# Shaping a two-helix minibinder against a NUDIX hydrolase

The binder covered a largely acidic surface on a NUDIX hydrolase from Hyphomicrobiales: a glutamate-rich helix with an exposed methionine, flanked by loops and the edge of a strand.

Target sequence: MSTLRPVLATSAAVFRDGRVLLARRGQRPSLGLWTLPGGRVEPGETLAVAAAREVMEEVGVSCAILGVAGAVDVIQRAEDGTLGAHFVVVSHAARWVGGEPQTGPEAAEIGWFAPGALPPDTTPGLGSIVAAAHLLAIADRTPEADS

Starting binder, 73 residues: NKEEEIKYITDEFLYRLKKKILRLITYGEKTIEAYKKGDEKKYKQILGIFLENLGFLKKDIENFISQIKALNQ

Co-folded model of the target and the binder:
């Protein structure tokens, strides 16, 4: 029968005071690259629940999911064309609610970065996802006029 | 088939279990470290993270057990 299924994953760009939370991977794949906290969706979870759970699990931060910022296909093939991995990653914008980031076992570093000044060694497409998520975060801060 | 599906969900669960266990060990050790330093604010913060992660693992275990029982009928 089928030997490989597409795997649904999710991530969150968590914003606090105009800066986004990134984690530098301390494990393969993508060792040494900055990326968003994220991981696989568990059975029965919505995308938003999974994104918030992965943020708490990986970096120890509570957040409110604001919406989908984008999606990325990750398709890896061996030299003979055999499908080796297939992920669909749905990235979200999120607002920080509480907690100070803590490194778990996966991250070598954690940091808050200006959306226009991300570190140079990032996973592919991070800049575009962070830019889209930043627009959602800005809209959330002004959903109604300040009283 | 049933046997292949049991293998699939078990492999998926073991992947998640390994990650969750490593996260729990890390936060547990940080909790103990904060306690030893007398940093009460940090201790309470990280203990909260540790306990919330324990809750995620408990839920994942319960769901996995239910899935296996349903397939093993």
């Amino acid at each position: 029968m089928s030997t490989l299924r597409p795997v649904l994953a999710t991530s969150a760009a968590v914003f606090r005071d105009g800066r986004v939370l990134l984690a530098r991977r301390g494990q393969r794949p993508s060792l040494g690259l900055w990326t968003l906290p994220g991981g696989r969706v568990e059975p029965g979870e919505t995308l938003a629940v999974a994104a918030a759970r992965e943020v708490m699990e990986e970096v120890g931060v509570s957040c409110a999911i604001l919406g989908v910022a984008g999606a990325v296909d990750v398709i890896q093939r061996a030299e003979d064309g055999t499908l080796g991995a297939h992920f669909v990653v749905v990235s979200h914008a999120a607002r920080w609610v509480g907690g100070e980031p803590q490194t778990g076992p996966e991250a070598a570093e954690i940091g808050w970065f200006a959306p226009g000044a991300l570190p140079p060694d990032t996973t592919p497409g991070l800049g575009s996802i962070v830019a889209a998520a930043h627009l959602l975060a800005i809209a959330d801060r002004t959903p109604e006029a300040d009283s | 088939n049933k046997e292949e599906e049991i293998k699939y969900i078990t492999d998926e669960f073991l992947y998640r279990l390994k990650k969750k266990i490593l996260r729990l060990i890390t936060y547990g050790e940080k909790t103990i470290e904060a306690y030893k330093k007398g940093d009460e604010k940090k201790y309470k913060q990280i203990l909260g993270i540790f306990l919330e992660n324990l809750g995620f693992l408990k839920k994942d275990i319960e769901n996995f057990i239910s899935q296996i029982k349903a397939l093993n009928q």

On the binder's first helix, K20 and R23 reached toward target glutamates, while on its second, I49 and F56 lay against target M56. Nothing was tested in the laboratory, so all structures and binding effects here are a model's predictions. Each mutant was made from, and compared with, the best design so far, called the reference. Changes always refer to the binder.

## Y8K, I46S and E52F

Binder Y8, I46 and E52 rested against target R5, Q102 and M56, respectively. Predicted affinity fell sharply. F52 spread over target R53, M56 and E57, but K8 lost contact, S46 only grazed Q102, and binder K20 lost its salt bridge to E57. These losses probably outweighed the added aromatic surface.

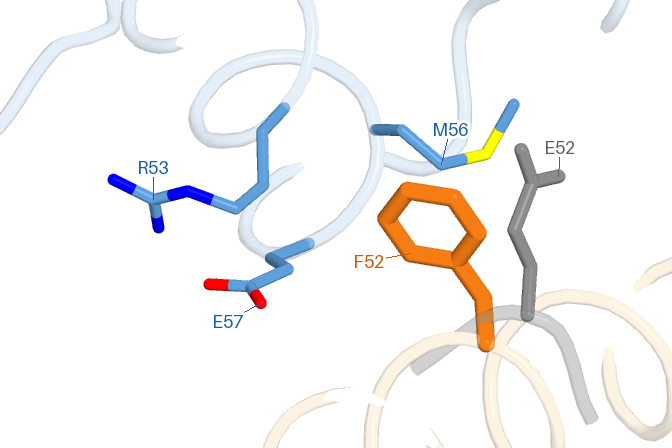
E52F beside target R53, M56 and E57, with the old side chain gray, the new one orange and target residues blue. The close-ups each come from a single predicted structure, whose polar contacts are dashed; the text goes by what most predictions agree on, which may be fewer bonds.

## Y27W, I46L and I49V

Binder Y27 hydrogen-bonded to the backbone of target E57 and E58, I46 touched Q102, and I49 covered M56 and G60. The mutant outperformed the starting design in silico and became the reference. W27 kept the E57 bond and lay across target V59, G60 and Q102, while V49 retained its partners and L46 loosened. The broad indole may have suited this loop surface, though no change was tested alone.

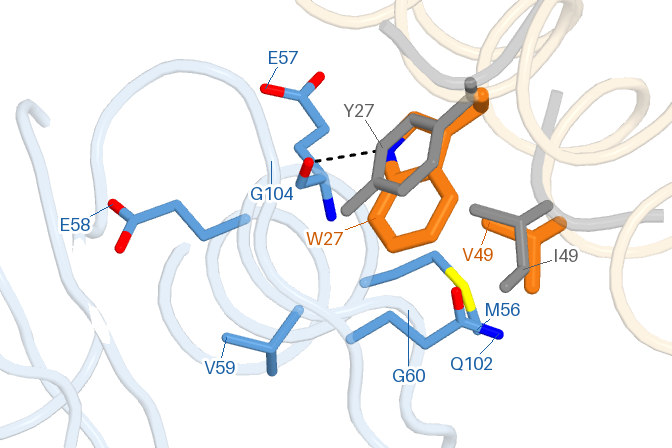
Y27W and I49V among target M56, E57, V59, G60 and Q102.

## R16D, I25T, K36E and E62D

Binder R16 leaned on target E42; the other three had no lasting contact. Computed binding went down, and the reference stood. D16 still met E42, but now placed one carboxylate beside another, making repulsion a likely cause.

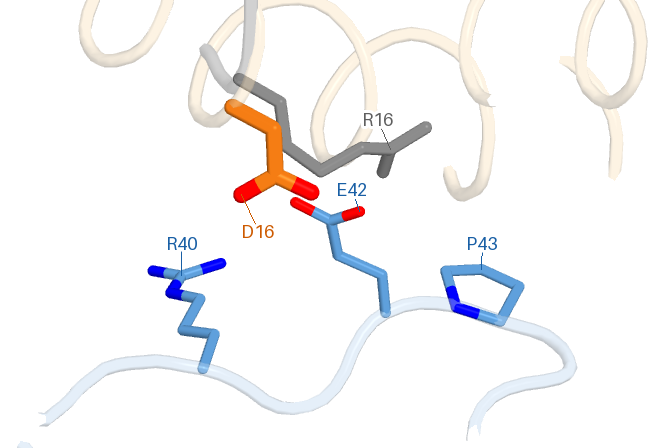
R16D near target R40, E42 and P43.

## R16D, Q45S and Q67R

Binder R16 touched target E42, Q45 met G99 and bonded to the E100 backbone, and Q67 brushed P43. This mutant was less likely to bind, by the model. S45 lost its contacts, R67 settled against P43, and D16 again sat near E42. Two setbacks sharing R16D pointed toward charge repulsion.

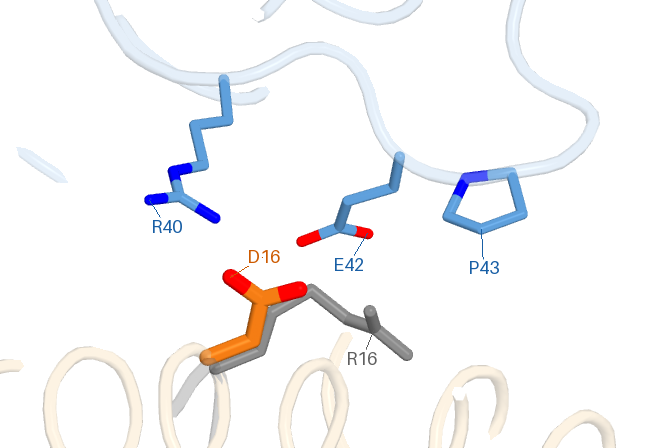
R16D with target R40, E42 and P43.

## E12K, V49A, E52K and N53H

Binder E12 formed a salt bridge with target R40, while V49, E52 and N53 lined M56, E57 and G60. The changes were predicted to weaken binding greatly. The model could not place this binder reliably, so its contacts were unknown. A lysine facing R40 and lost bulk at position 49 were possible causes.

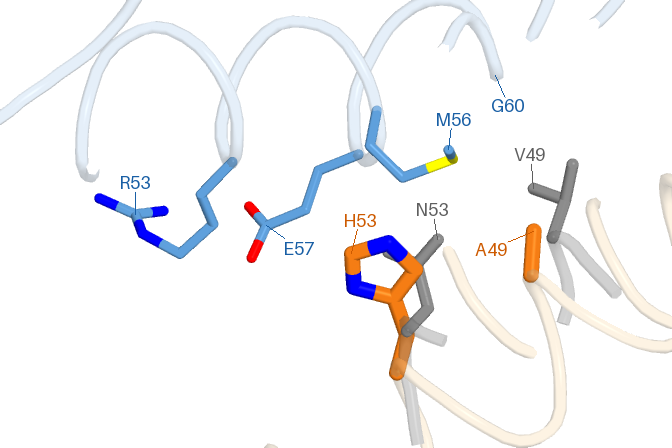
N53H and V49A with target R53, M56, E57 and G60.

## R16S, T26S and E52I

Binder R16 contacted target E42, T26 rested on G104 and P105, and E52 met M56. Predicted affinity was essentially unchanged, and the reference was kept. S16 hydrogen-bonded to E42, S26 only skimmed its loop, and I52 stayed against M56. Position 52 apparently did not require a charge.

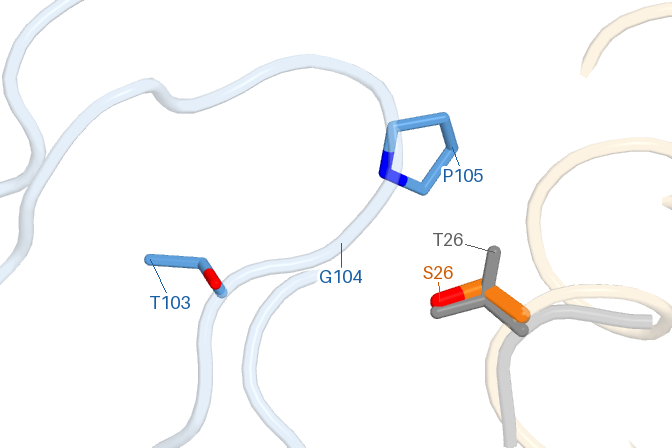
T26S beside target T103, G104 and P105.

## R16H, T26S, Q45S and E52I

Binder R16, T26 and E52 had those same partners, and Q45 engaged target G99 and E100. Computed binding held about level, and the changes were not adopted. H16 touched target R40 and E42, I52 kept M56, S26 loosened and S45 let go. The glutamine's backbone bond therefore seemed dispensable.

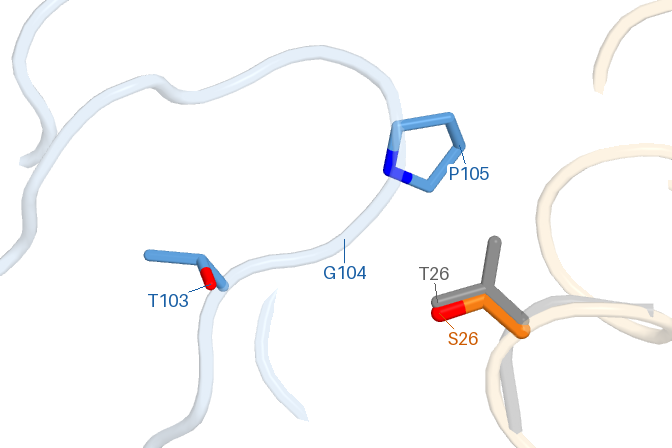
T26S with the target loop residues T103, G104 and P105.

## W27Y, K30E and K37D

Binder W27 covered target V59, G60 and Q102; K30 met Q102 and bonded to the T103 backbone; K37 had no regular partner. The mutant underperformed in silico. Y27 made backbone hydrogen bonds to target M56, E57, V59 and G60, but E30 scarcely reached its loop. The smaller ring, the lost lysine contacts or added negative charge near an acidic surface could each have contributed.

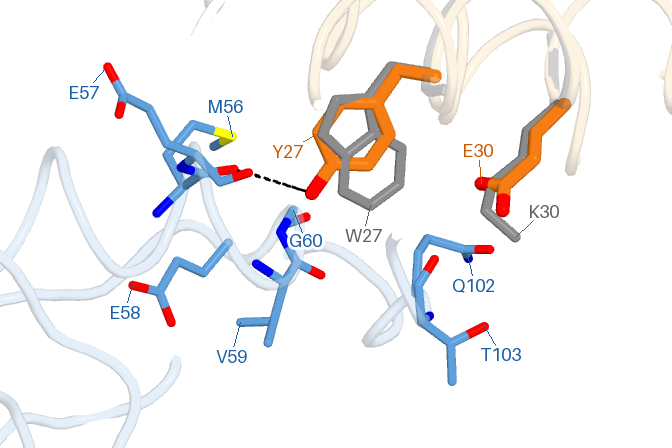
W27Y and K30E near target M56 through G60, Q102 and T103.

## E12Y, T26M and V49H

Binder E12 paired with target R40, T26 touched G104 and P105, and V49 lay on M56 and G60. Computed binding dropped steeply. Each replacement kept the same neighbors, although Y12 could not form the salt bridge. The contacts did not explain so large a fall; polar histidine may have fitted poorly against M56.

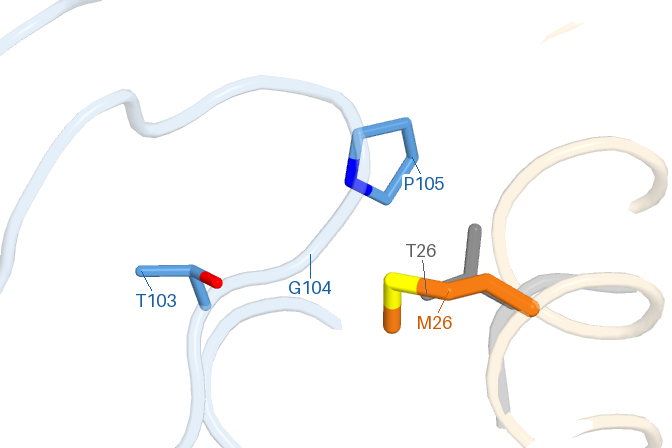
T26M beside target T103, G104 and P105.

## R16F, R23T and F56Q

Binder R16 touched target E42, R23 formed salt bridges with E54, E57, E58 and E106, and F56 covered R53, M56 and E57. By the model, this mutant was far less likely to bind. F16 met R40 and E42, but T23 touched only E57 and Q56 only R53. Losing the arginine network and the aromatic cover probably both hurt, despite new salt bridges from binder K19.

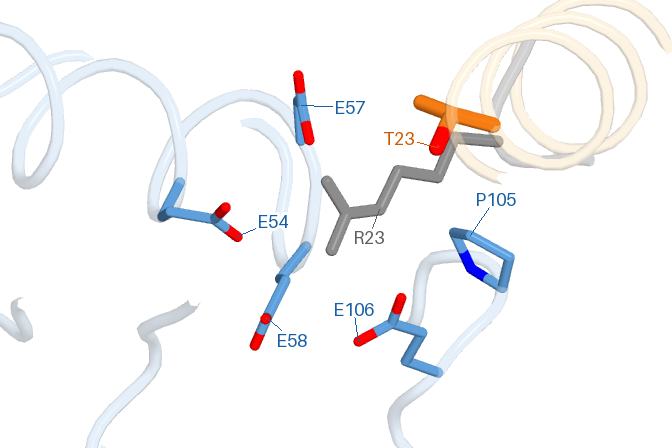
R23T among target E54, E57, E58, P105 and E106.

## L22P, D60A, N63T and Q67R

Binder L22 rested on target P105, D60 sat near the similarly charged E42, and N63 and Q67 grazed P43. Predicted affinity rose, and this mutant became the reference. P22 kept P105, T63 remained peripheral, R67 lay against P43, and binder K19 gained a salt bridge to target E106. A60 plausibly relieved repulsion from E42, though its effect was not isolated. Proline usually strains a helix, so it may simply have been tolerated.

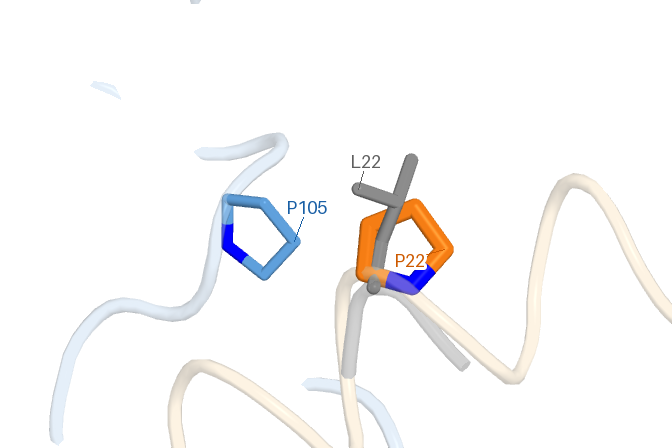
L22P beside target P105.

## K20H, R23P, F56M and R67E

Binder K20 bridged to target E42 and E57, R23 held the glutamate cluster, F56 covered the helix around M56, and R67 touched P43. The mutant underperformed badly in silico. Methionine kept the phenylalanine's partners, but H20 offered hydrogen bonds in place of salt bridges, P23 lost the charge network, and E67 disengaged. Stripping positive charge was the likely problem, perhaps compounded by consecutive prolines.

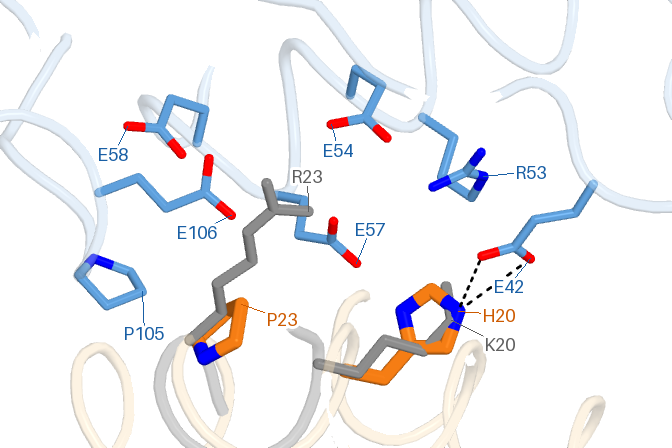
R23P and K20H among target E42, E54, E57, E58 and E106.

## K20M, P22I, E52R and N53A

Binder K20 paired with target E42 and E57, while P22, E52 and N53 touched P105, M56 and E57, respectively. The changes were predicted to weaken binding. I22 and R52 kept their partners, and R52 added a hydrogen bond to target S62, but M20 hardly reached E57 and A53 lost it. The missing lysine salt bridges offered a plausible explanation.

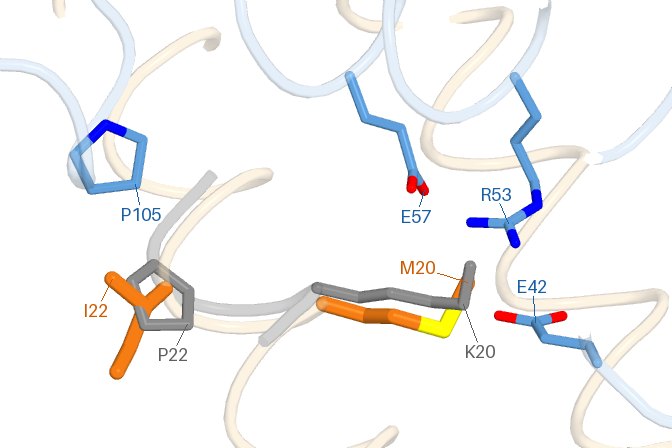
K20M and P22I with target E42, R53, E57 and P105.

## W27Q, K30A, N53R and R67L

Binder W27 lay across target V59, G60 and Q102, K30 met Q102, N53 met E57, and R67 met P43. Predicted affinity fell a long way. R53 of the binder bonded to the target backbone and L67 kept P43, but Q27 made only a hydrogen bond to Q102 and A30 lost contact. New polar bonds apparently could not replace the lost packing.

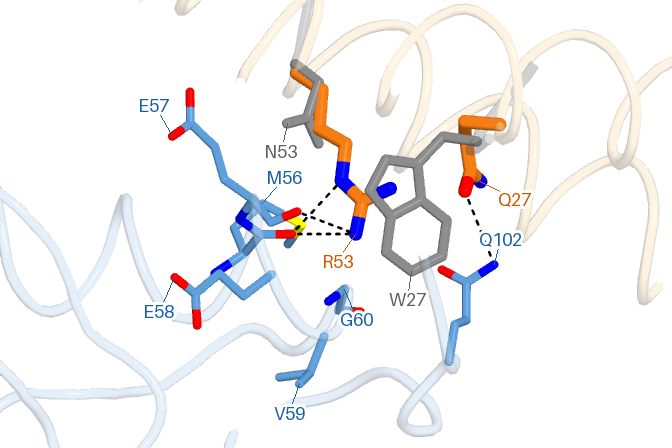
W27Q and N53R near target M56 through G60 and Q102.

## E4R, I6E, R16S and T26S

Binder E4 and I6 had no persistent target partners, R16 touched target E42 and P43, and T26 rested on G104 and P105. Computed binding went up, making this mutant the reference. S16 hydrogen-bonded to E42, S26 brushed its loop, and R4 and E6 stayed unengaged. Both serines had appeared in a neutral mutant on an earlier reference, so the contacts left the gain unexplained.

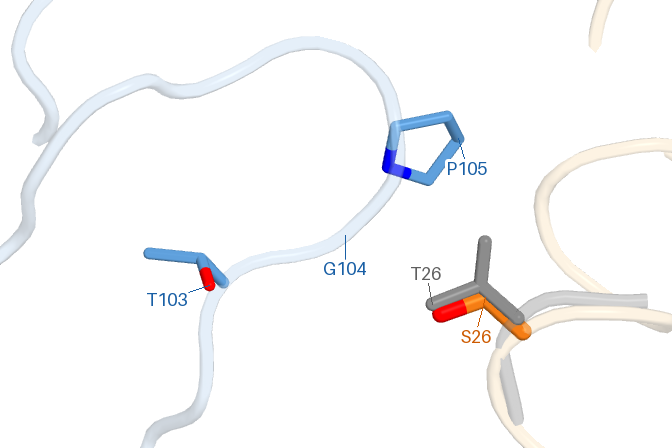
T26S next to target T103, G104 and P105.

## K44R, Q45S and E62D

Binder Q45 now only skimmed target G60, G99 and E100, while K44 and E62 made no sustained contact. The mutant performed much like the reference in silico and was not carried forward. None of the new residues engaged the target, consistent with these positions contributing little.

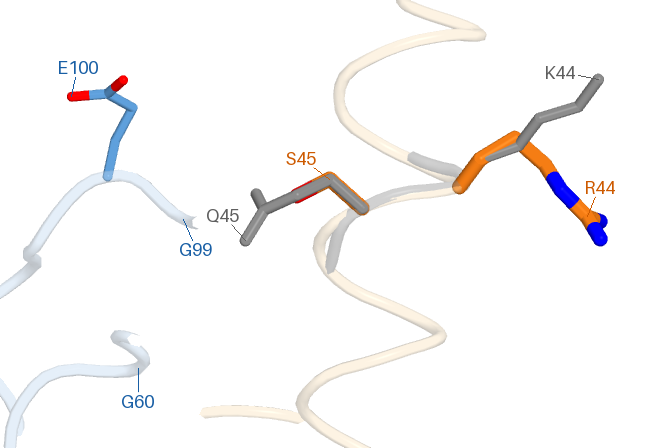
Q45S and K44R with target G60, G99 and E100.

## K19A, L46R, E52D and F56M

Binder K19 grazed target E106, L46 grazed Q102, E52 touched M56, and F56 covered R53, M56 and E57. Computed binding went down markedly. A19 remained marginal, R46 hydrogen-bonded to Q102, D52 drew back from target M56, and the new methionine kept the ring's neighbors. Poorer packing around target M56 was possible, but the contacts only partly accounted for the loss.

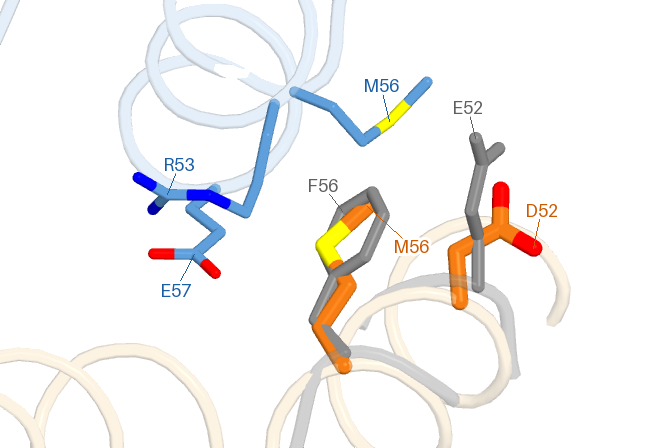
F56M and E52D beside target R53, M56 and E57.

## The resulting design

The best design was the reference established by E4R, I6E, R16S and T26S. It also carried Y27W, I46L and I49V, along with L22P, D60A, N63T and Q67R. It far outperformed the starting binder in silico, and its interface was predicted with confidence.

Final sequence: NKEREEKYITDEFLYSLKKKIPRLISWGEKTIEAYKKGDEKKYKQLLGVFLENLGFLKKAIETFISRIKALNQ

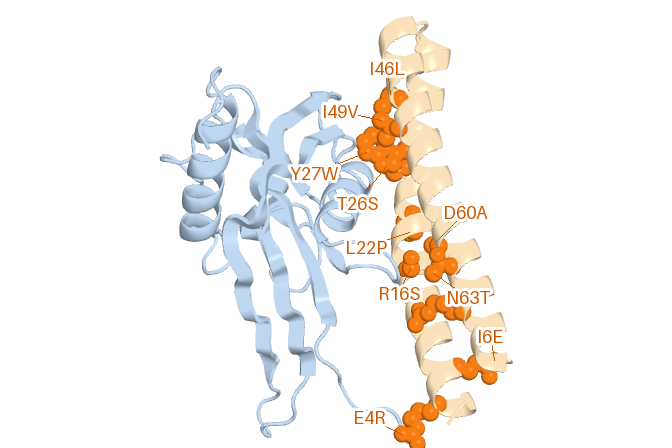
The final complex, with the target pale blue, the binder pale orange and side chains that differ from the start as orange spheres.

## What this target wanted from a binder

The predictions favored a positively charged center flanked by aromatic side chains. Binder R23 engaged target E54, E57, E58 and E106, while K20 paired with E42 and E57. Tryptophan at binder position 27 covered target V59, G60 and Q102, with lysine at 30 alongside. On the second helix, phenylalanine at 56, a compact nonpolar residue at 49 and asparagine at 53 fitted the surface around target M56 and E57. Near target E42, the favored residues were small and uncharged: serine at binder position 16 and alanine at 60.

The predictions disfavored acidic residues beside target E42, removal of the binder's charges at 20, 23 or 30, and loss of its rings at 27 or 56, even when new hydrogen bonds appeared. Serine at 26 or 45 and isoleucine at 52 were tolerated. Because every mutant combined several changes, these preferences remained inferences, firmest where different mutants agreed.